# Reshaping a minibinder against TonB

The target is the energy transducer TonB from Variovorax.

Target sequence: MAACRDLGTPIFPTLVFPRAAREAHQDGWVILEHDVVDGRMTNIRVVASSPQGMFEESVTTWAPSVYFPLQKDGRGCRRPFVFHNQ

Starting binder: DFNLLMIYVLTALYMNFGDLDYDVELPDGDKAAILRVIDDDKSVTFKLFKKDGKYTLEVLNPKGIPQEAYKSDSPSEIAEIFLKIVKKELGL

Structure prediction before any mutation:
Amino acid sequence: MAACRDLGTPIFPTLVFPRAAREAHQDGWVILEHDVVDGRMTNIRVVASSPQGMFEESVTTWAPSVYFPLQKDGRGCRRPFVFHNQ
Amino acid sequence: DFNLLMIYVLTALYMNFGDLDYDVELPDGDKAAILRVIDDDKSVTFKLFKKDGKYTLEVLNPKGIPQEAYKSDSPSEIAEIFLKIVKKELGL
């Protein structure tokens, strides 16, 4: 928690809304736990998500492409990602 | 829709208290969440769900028993109430 303070605003590449979820008009969310080392997310795991099996893979395969330009390290970070079909 | 409620609450949490710790459990799959928001030694626990067309936020005591409940047709109103209670209980 305190170890993830002052990391700065990350640069998020486009996170693609999964086709199956978009076509079903299905909203959802994923909470990751991760570290930040050398400006990148590492040790990425899903802490909670809903619906199960819908958004986890998209977020976890995308997350390594996020960049933290301040290059500060952090551990045990919690970060929500939301998918709102609007 | 339970997921819409969570989207509003998680967005509010991240945008206003991005450095706080929290735990989430889904005791009834995609129908309810237990969200515990933590700052140092202080915490506040919520149960979030939609039932009978109403978005509901319950404030739980440490034994998991509801002490307060708020209901609304609007998930944004629930998120506003959530933020006020977090600020009050964690002294923010």

Every structure and effect here comes from a computed assessment of the interface, not from measurement.

## The first helix and nearby loops

What happens when the starting binder, the first parent, takes Phe2→Leu/Asp19→Glu/Asp23→Glu/Asp30→Gly?

Predicted binding is reduced, so the parent stays. Binder position 23 loses its salt bridge to target Arg78. Position 19 leaves target Arg5 and hydrogen-bonds to the backbone of target Asp6, bringing like charges together. Either change could hurt, but neither is isolated.

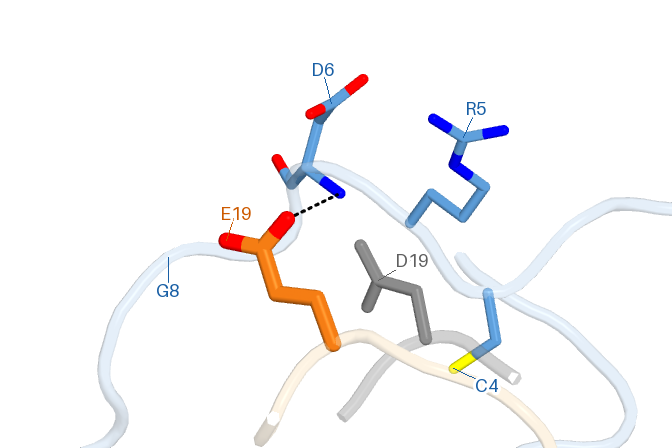
Asp19→Glu, with the old side chain gray, the new one orange, and target residues including Arg5 and Asp6 blue. Here and below, any dashes link polar atoms that lie close in one sampled model; only those that persist from model to model count as bonds in the text.

What does Phe2→Leu do alone?

It also reduces predicted binding and is dropped. The ring grazed target Trp29 and Ser50, whereas leucine makes no lasting contact, and binder Asn3 stops packing against both. Phe2 may help seat the start of the helix.

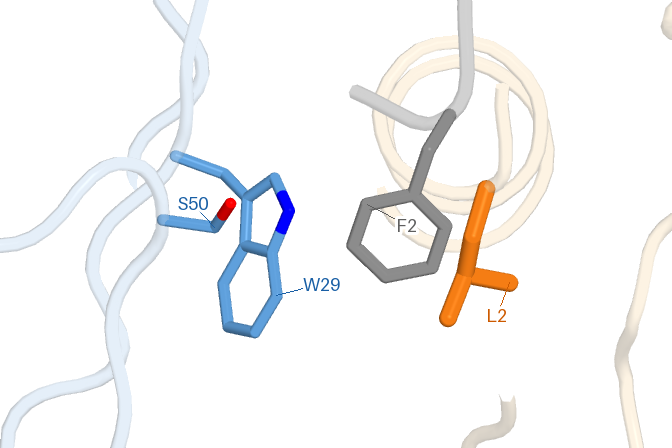
Phe2→Leu beside target Trp29 and Ser50.

How does Leu10→Tyr fare, further along the helix?

Predicted binding is reduced, and leucine stays. Tyrosine keeps the contacts with target Trp29, Ile31 and Pro80 and adds Val82, but binder Val24 loses target Ile31 and Ala48. The larger ring may wedge the neighboring strand away.

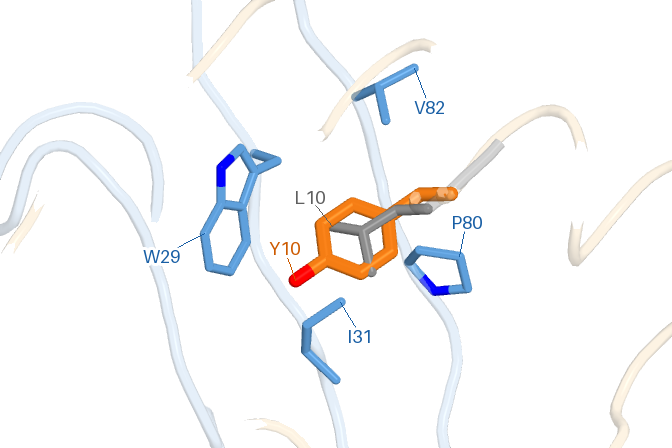
Leu10→Tyr among target Trp29, Ile31, Pro80 and Val82.

What follows from Met6→Phe/Asp21→Leu?

Predicted binding is greatly reduced, and the mutant is discarded. In the parent, Met6 lies against target Trp29, while the first strand's Asp21 skims target Arg78. The mutant cannot be placed reliably on TonB, so no new contacts explain the loss.

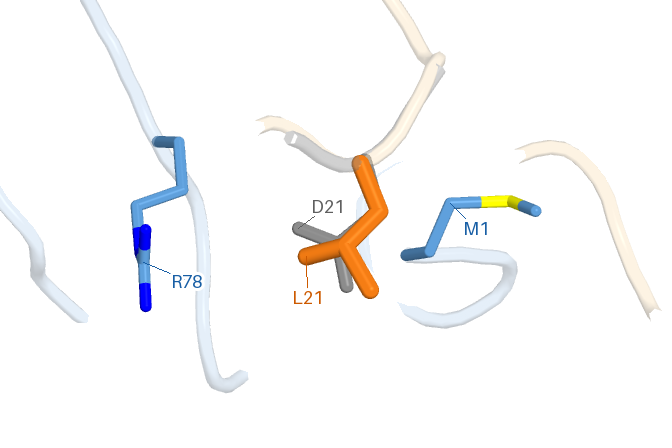
Asp21→Leu laid onto the parent's pose, near target Met1 and Arg78.

What about Leu20→Ile, in the loop before that strand?

Predicted binding is unchanged, and the parent stands. Neither isomer holds a contact with TonB. Binder Asp19 slips off target Arg5 at no evident cost, suggesting that this contact matters little.

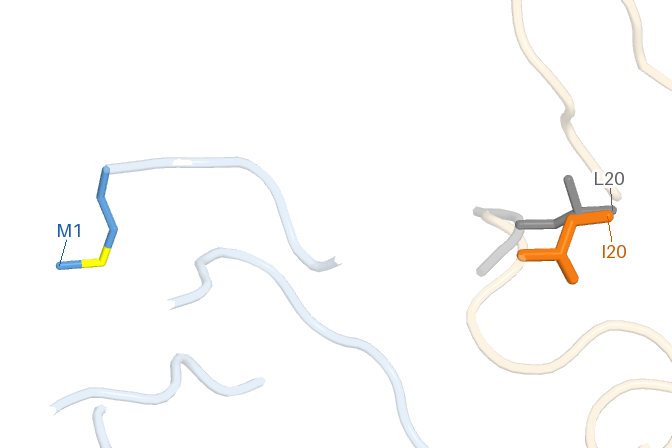
Leu20→Ile with target Met1.

Back on the helix, what is the effect of Thr11→Met?

It leaves predicted binding about the same and is not adopted. Methionine rests against target Val82, which threonine only brushed, but this extra nonpolar contact brings no clear benefit.

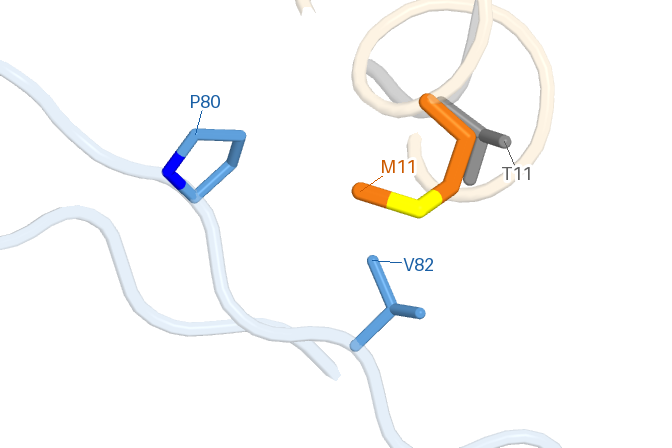
Thr11→Met near target Pro80 and Val82.

How does the helix respond to Met6→Phe/Tyr14→Thr?

Predicted binding is sharply reduced, and neither replacement is kept. The parent's Met6 meets target Trp29, and its Tyr14 hydrogen-bonds to target Arg79 while covering Pro80. Threonine is probably too short for that role, but the mutant's placement is uncertain, and the recurring Phe6 is also suspect.

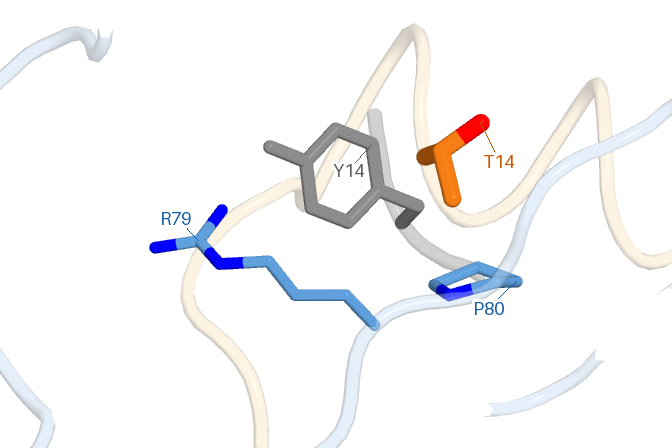
Tyr14→Thr beside target Arg79 and Pro80.

## Around target Asp27 and His84

What comes of Asp1→Glu at the binder's N-terminus?

Predicted binding is unchanged, so the parent remains. The close approach of like charges at target Asp27 disappears, and binder Tyr22 gains a hydrogen bond to the backbone of target Arg79, without noticeable advantage.

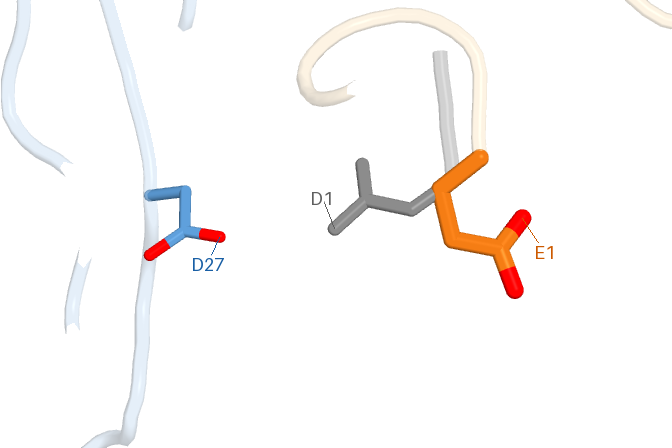
Asp1→Glu near target Asp27.

And what comes of Asp1→Ser/Ile7→Val?

Predicted binding is improved, and this mutant becomes the parent. Serine removes the negative side chain beside target Asp27. Valine keeps isoleucine's contacts with target Val82 and His84 but releases Asp27 and Gly28. Binder Asn3 now packs against target Asp27, binder Val24 reaches target Trp29, and binder Tyr22 bonds to the backbone of target Arg79.

Because Asp1→Glu also relieved the repulsion without benefit, a better fit around valine is plausible, though neither replacement is tested alone.

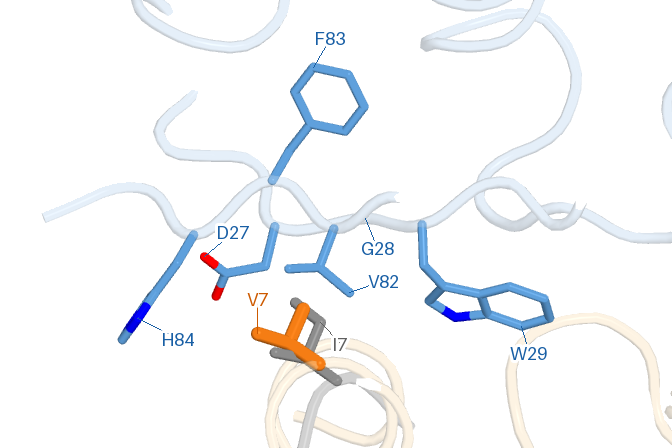
Ile7→Val among target Asp27, Gly28, Val82 and His84.

How does Leu4→Met/Thr11→Lys compare with this parent?

Its predicted binding is greatly reduced, and it is set aside. Position 4 keeps target His84 and adds Asp27, which binder Asn3 loses. Lysine, like threonine, only grazes target Val82. A charge beside that nonpolar residue may be costly, but the disturbance around Asn3 could also be responsible.

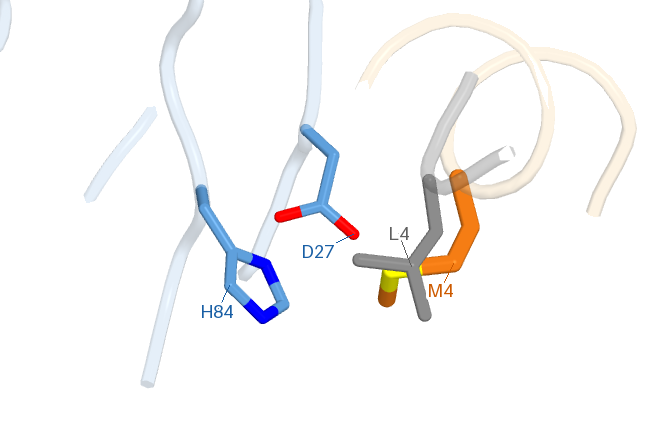
Leu4→Met beside target Asp27 and His84.

What results from Met6→Leu/Val7→Tyr?

Predicted binding is strongly reduced, so both replacements are dropped. Leu6 still meets target Trp29, and Tyr7 gains hydrogen bonds to target Asp27 and His84. However, the binder shifts, and target Trp29 loses its packing with binder Phe2 and its hydrogen bond with binder Asn3. The new bonds apparently cannot repay that displacement.

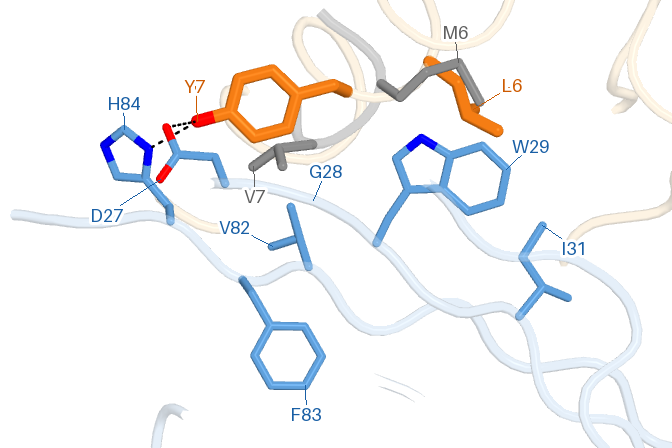
Met6→Leu/Val7→Tyr with target residues including Asp27, Trp29, Val82 and His84.

## The strands and their surroundings

What does Asp39→Glu do on the binder's second strand?

Predicted binding is unchanged, and the parent is retained. Both acids form a salt bridge with target Arg5, so the extra length seems immaterial.

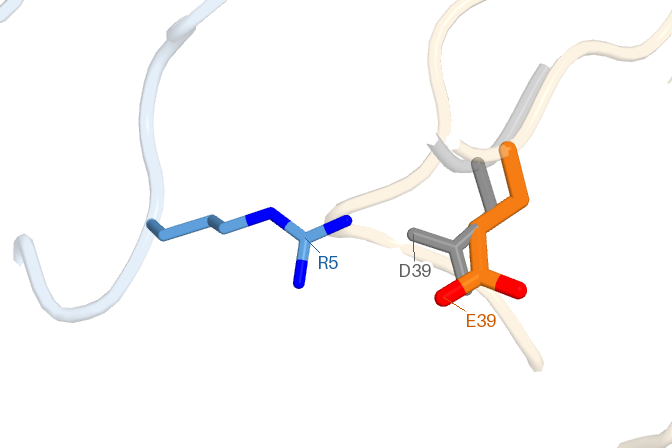
Asp39→Glu with target Arg5.

On the first strand, what happens with Tyr22→Arg/Val24→Thr?

Predicted binding is greatly reduced, and the mutant is discarded. The parent's Tyr22 lies against target Ile31 and Arg78, and its Val24 against target Trp29, Ile31 and Ala48. No dependable arrangement emerges for the mutant. Arginine might be repelled by target Arg78 and Arg79, while threonine would bring a hydroxyl into a nonpolar patch.

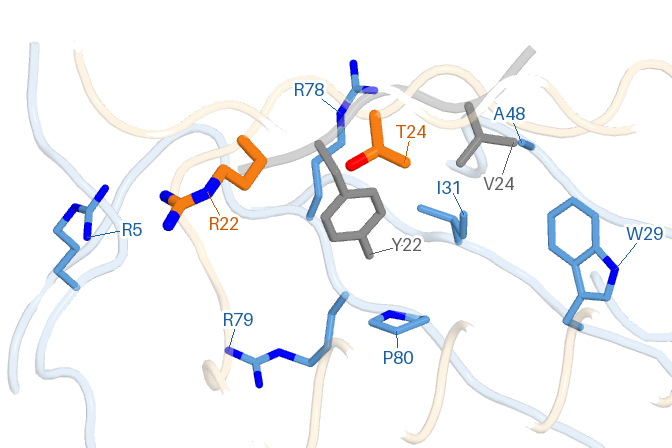
Tyr22→Arg/Val24→Thr laid onto the parent's pose, near target Trp29, Ile31, Ala48 and Arg78.

How does Tyr22→Phe turn out?

It improves predicted binding and gives the next parent. Removing the hydroxyl forfeits the hydrogen bond to the backbone of target Arg79. The residue keeps its packing against target Ile31 and Arg78 and its backbone bond to Arg78, and adds target Pro80. Nonpolar fit appears to be worth more here than the hydroxyl.

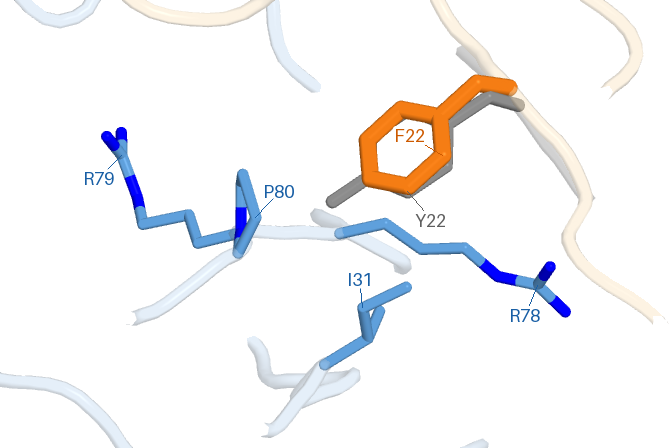
Tyr22→Phe among target Ile31, Arg78, Arg79 and Pro80.

## The helix face and the rim

What is the combined effect of Phe2→Met/Phe17→Tyr/Pro27→Ala/Asp39→Asn?

Predicted binding is improved, and all four replacements carry forward. Methionine preserves the contact with target Trp29. Binder positions 17, in a loop, and 27, on the first strand, have no persistent target contact before or after, and Asn39 gives up the salt bridge to target Arg5. These contacts do not explain the gain.

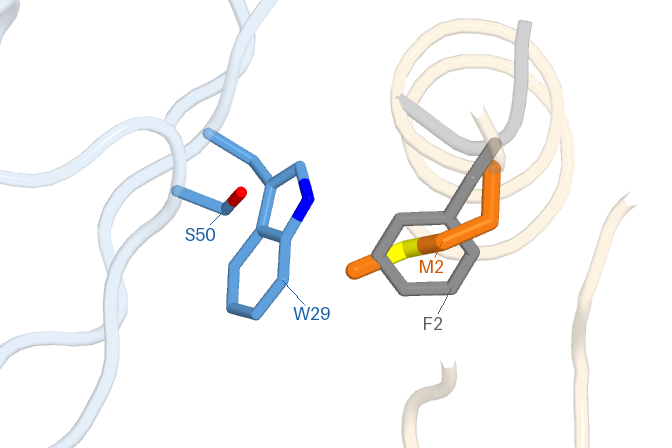
Phe2→Met beside target Trp29 and Ser50.

What happens when the helix takes Met6→Trp/Tyr14→Trp?

Predicted binding is sharply reduced, leaving the parent in place. Met6 was seated against target Trp29, and Tyr14 against target Arg79 and Pro80. Bulky indole rings may not fit there, but the modelled complex is too uncertain to tell.

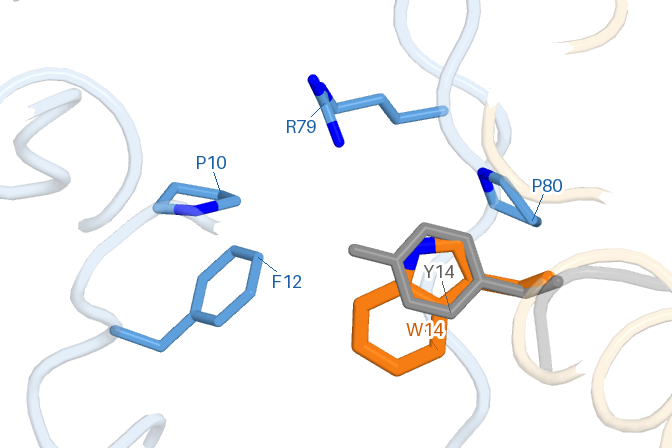
Tyr14→Trp with target Pro10, Phe12, Arg79 and Pro80.

How does Asp40→Glu fare in a binder loop?

Predicted binding is unchanged, and aspartate stays. Neither side chain engages TonB steadily, which fits the neutral result.

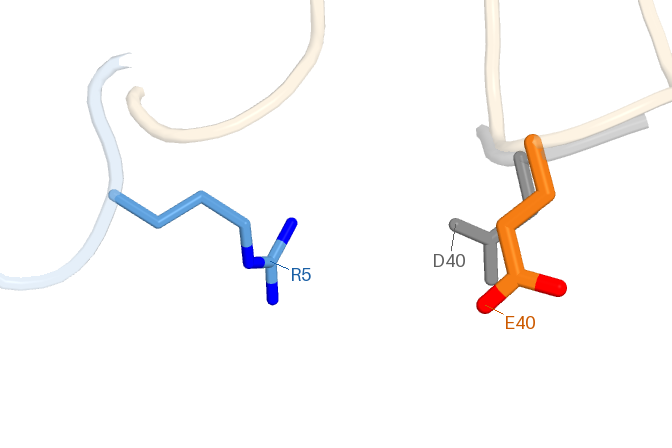
Asp40→Glu with target Arg5.

What does Asp21→Glu/Ile81→Lys bring?

Predicted binding is about the same, so the pair is not adopted. Binder position 21 loses its faint contact with target Arg78, and position 81, on the second helix, makes no lasting target contact in either form.

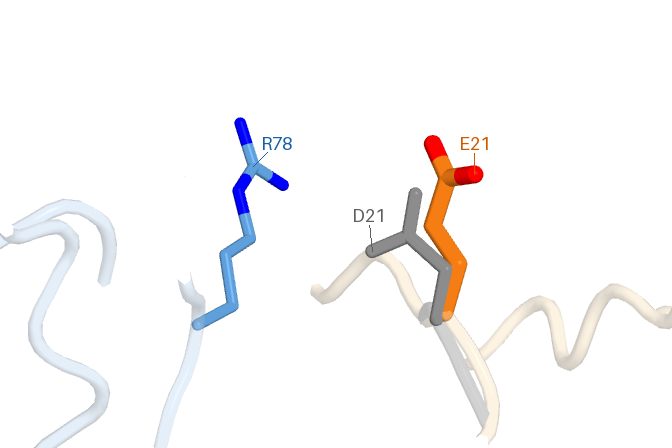
Asp21→Glu near target Arg78.

## The whole interface

The best design carries Asp1→Ser/Phe2→Met/Ile7→Val/Phe17→Tyr/Tyr22→Phe/Pro27→Ala/Asp39→Asn. Its predicted binding is greatly improved over the start, and its interface is modelled with confidence.

Final binder: SMNLLMVYVLTALYMNYGDLDFDVELADGDKAAILRVINDDKSVTFKLFKKDGKYTLEVLNPKGIPQEAYKSDSPSEIAEIFLKIVKKELGL

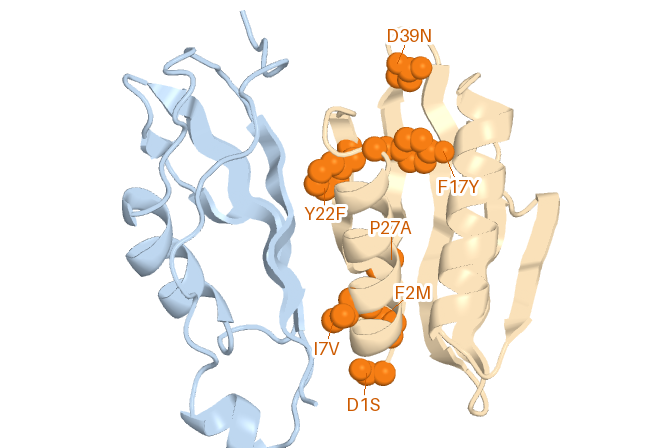
The final complex, with the target pale blue, the binder pale orange, and side chains that differ from the start as orange spheres.

The predictions favor a closely fitted nonpolar face over target Trp29, Ile31, Ala48, Pro80 and Val82. The binder's helix supplies Met2, Met6, a small Val7 and an aliphatic Leu10, while its strand supplies an aromatic Phe22 alongside Val24 and Leu26. Polar contacts frame this face: binder Asn3 with target Trp29 and Ser50, binder Tyr14 with target Arg79, and binder Asp23 and the backbone of Phe22 with target Arg78. A salt bridge to target Arg5 appears dispensable.

The predictions disfavor leucine at binder position 2 and tyrosine at 10. They also argue against replacing Met6 or Tyr14, a ring at 7, lysine at 11, and charged or polar side chains such as arginine at 22 and threonine at 24, although those warnings rest on combined replacements. On this surface, an added contact seems to count for less than keeping the helix and strand seated together.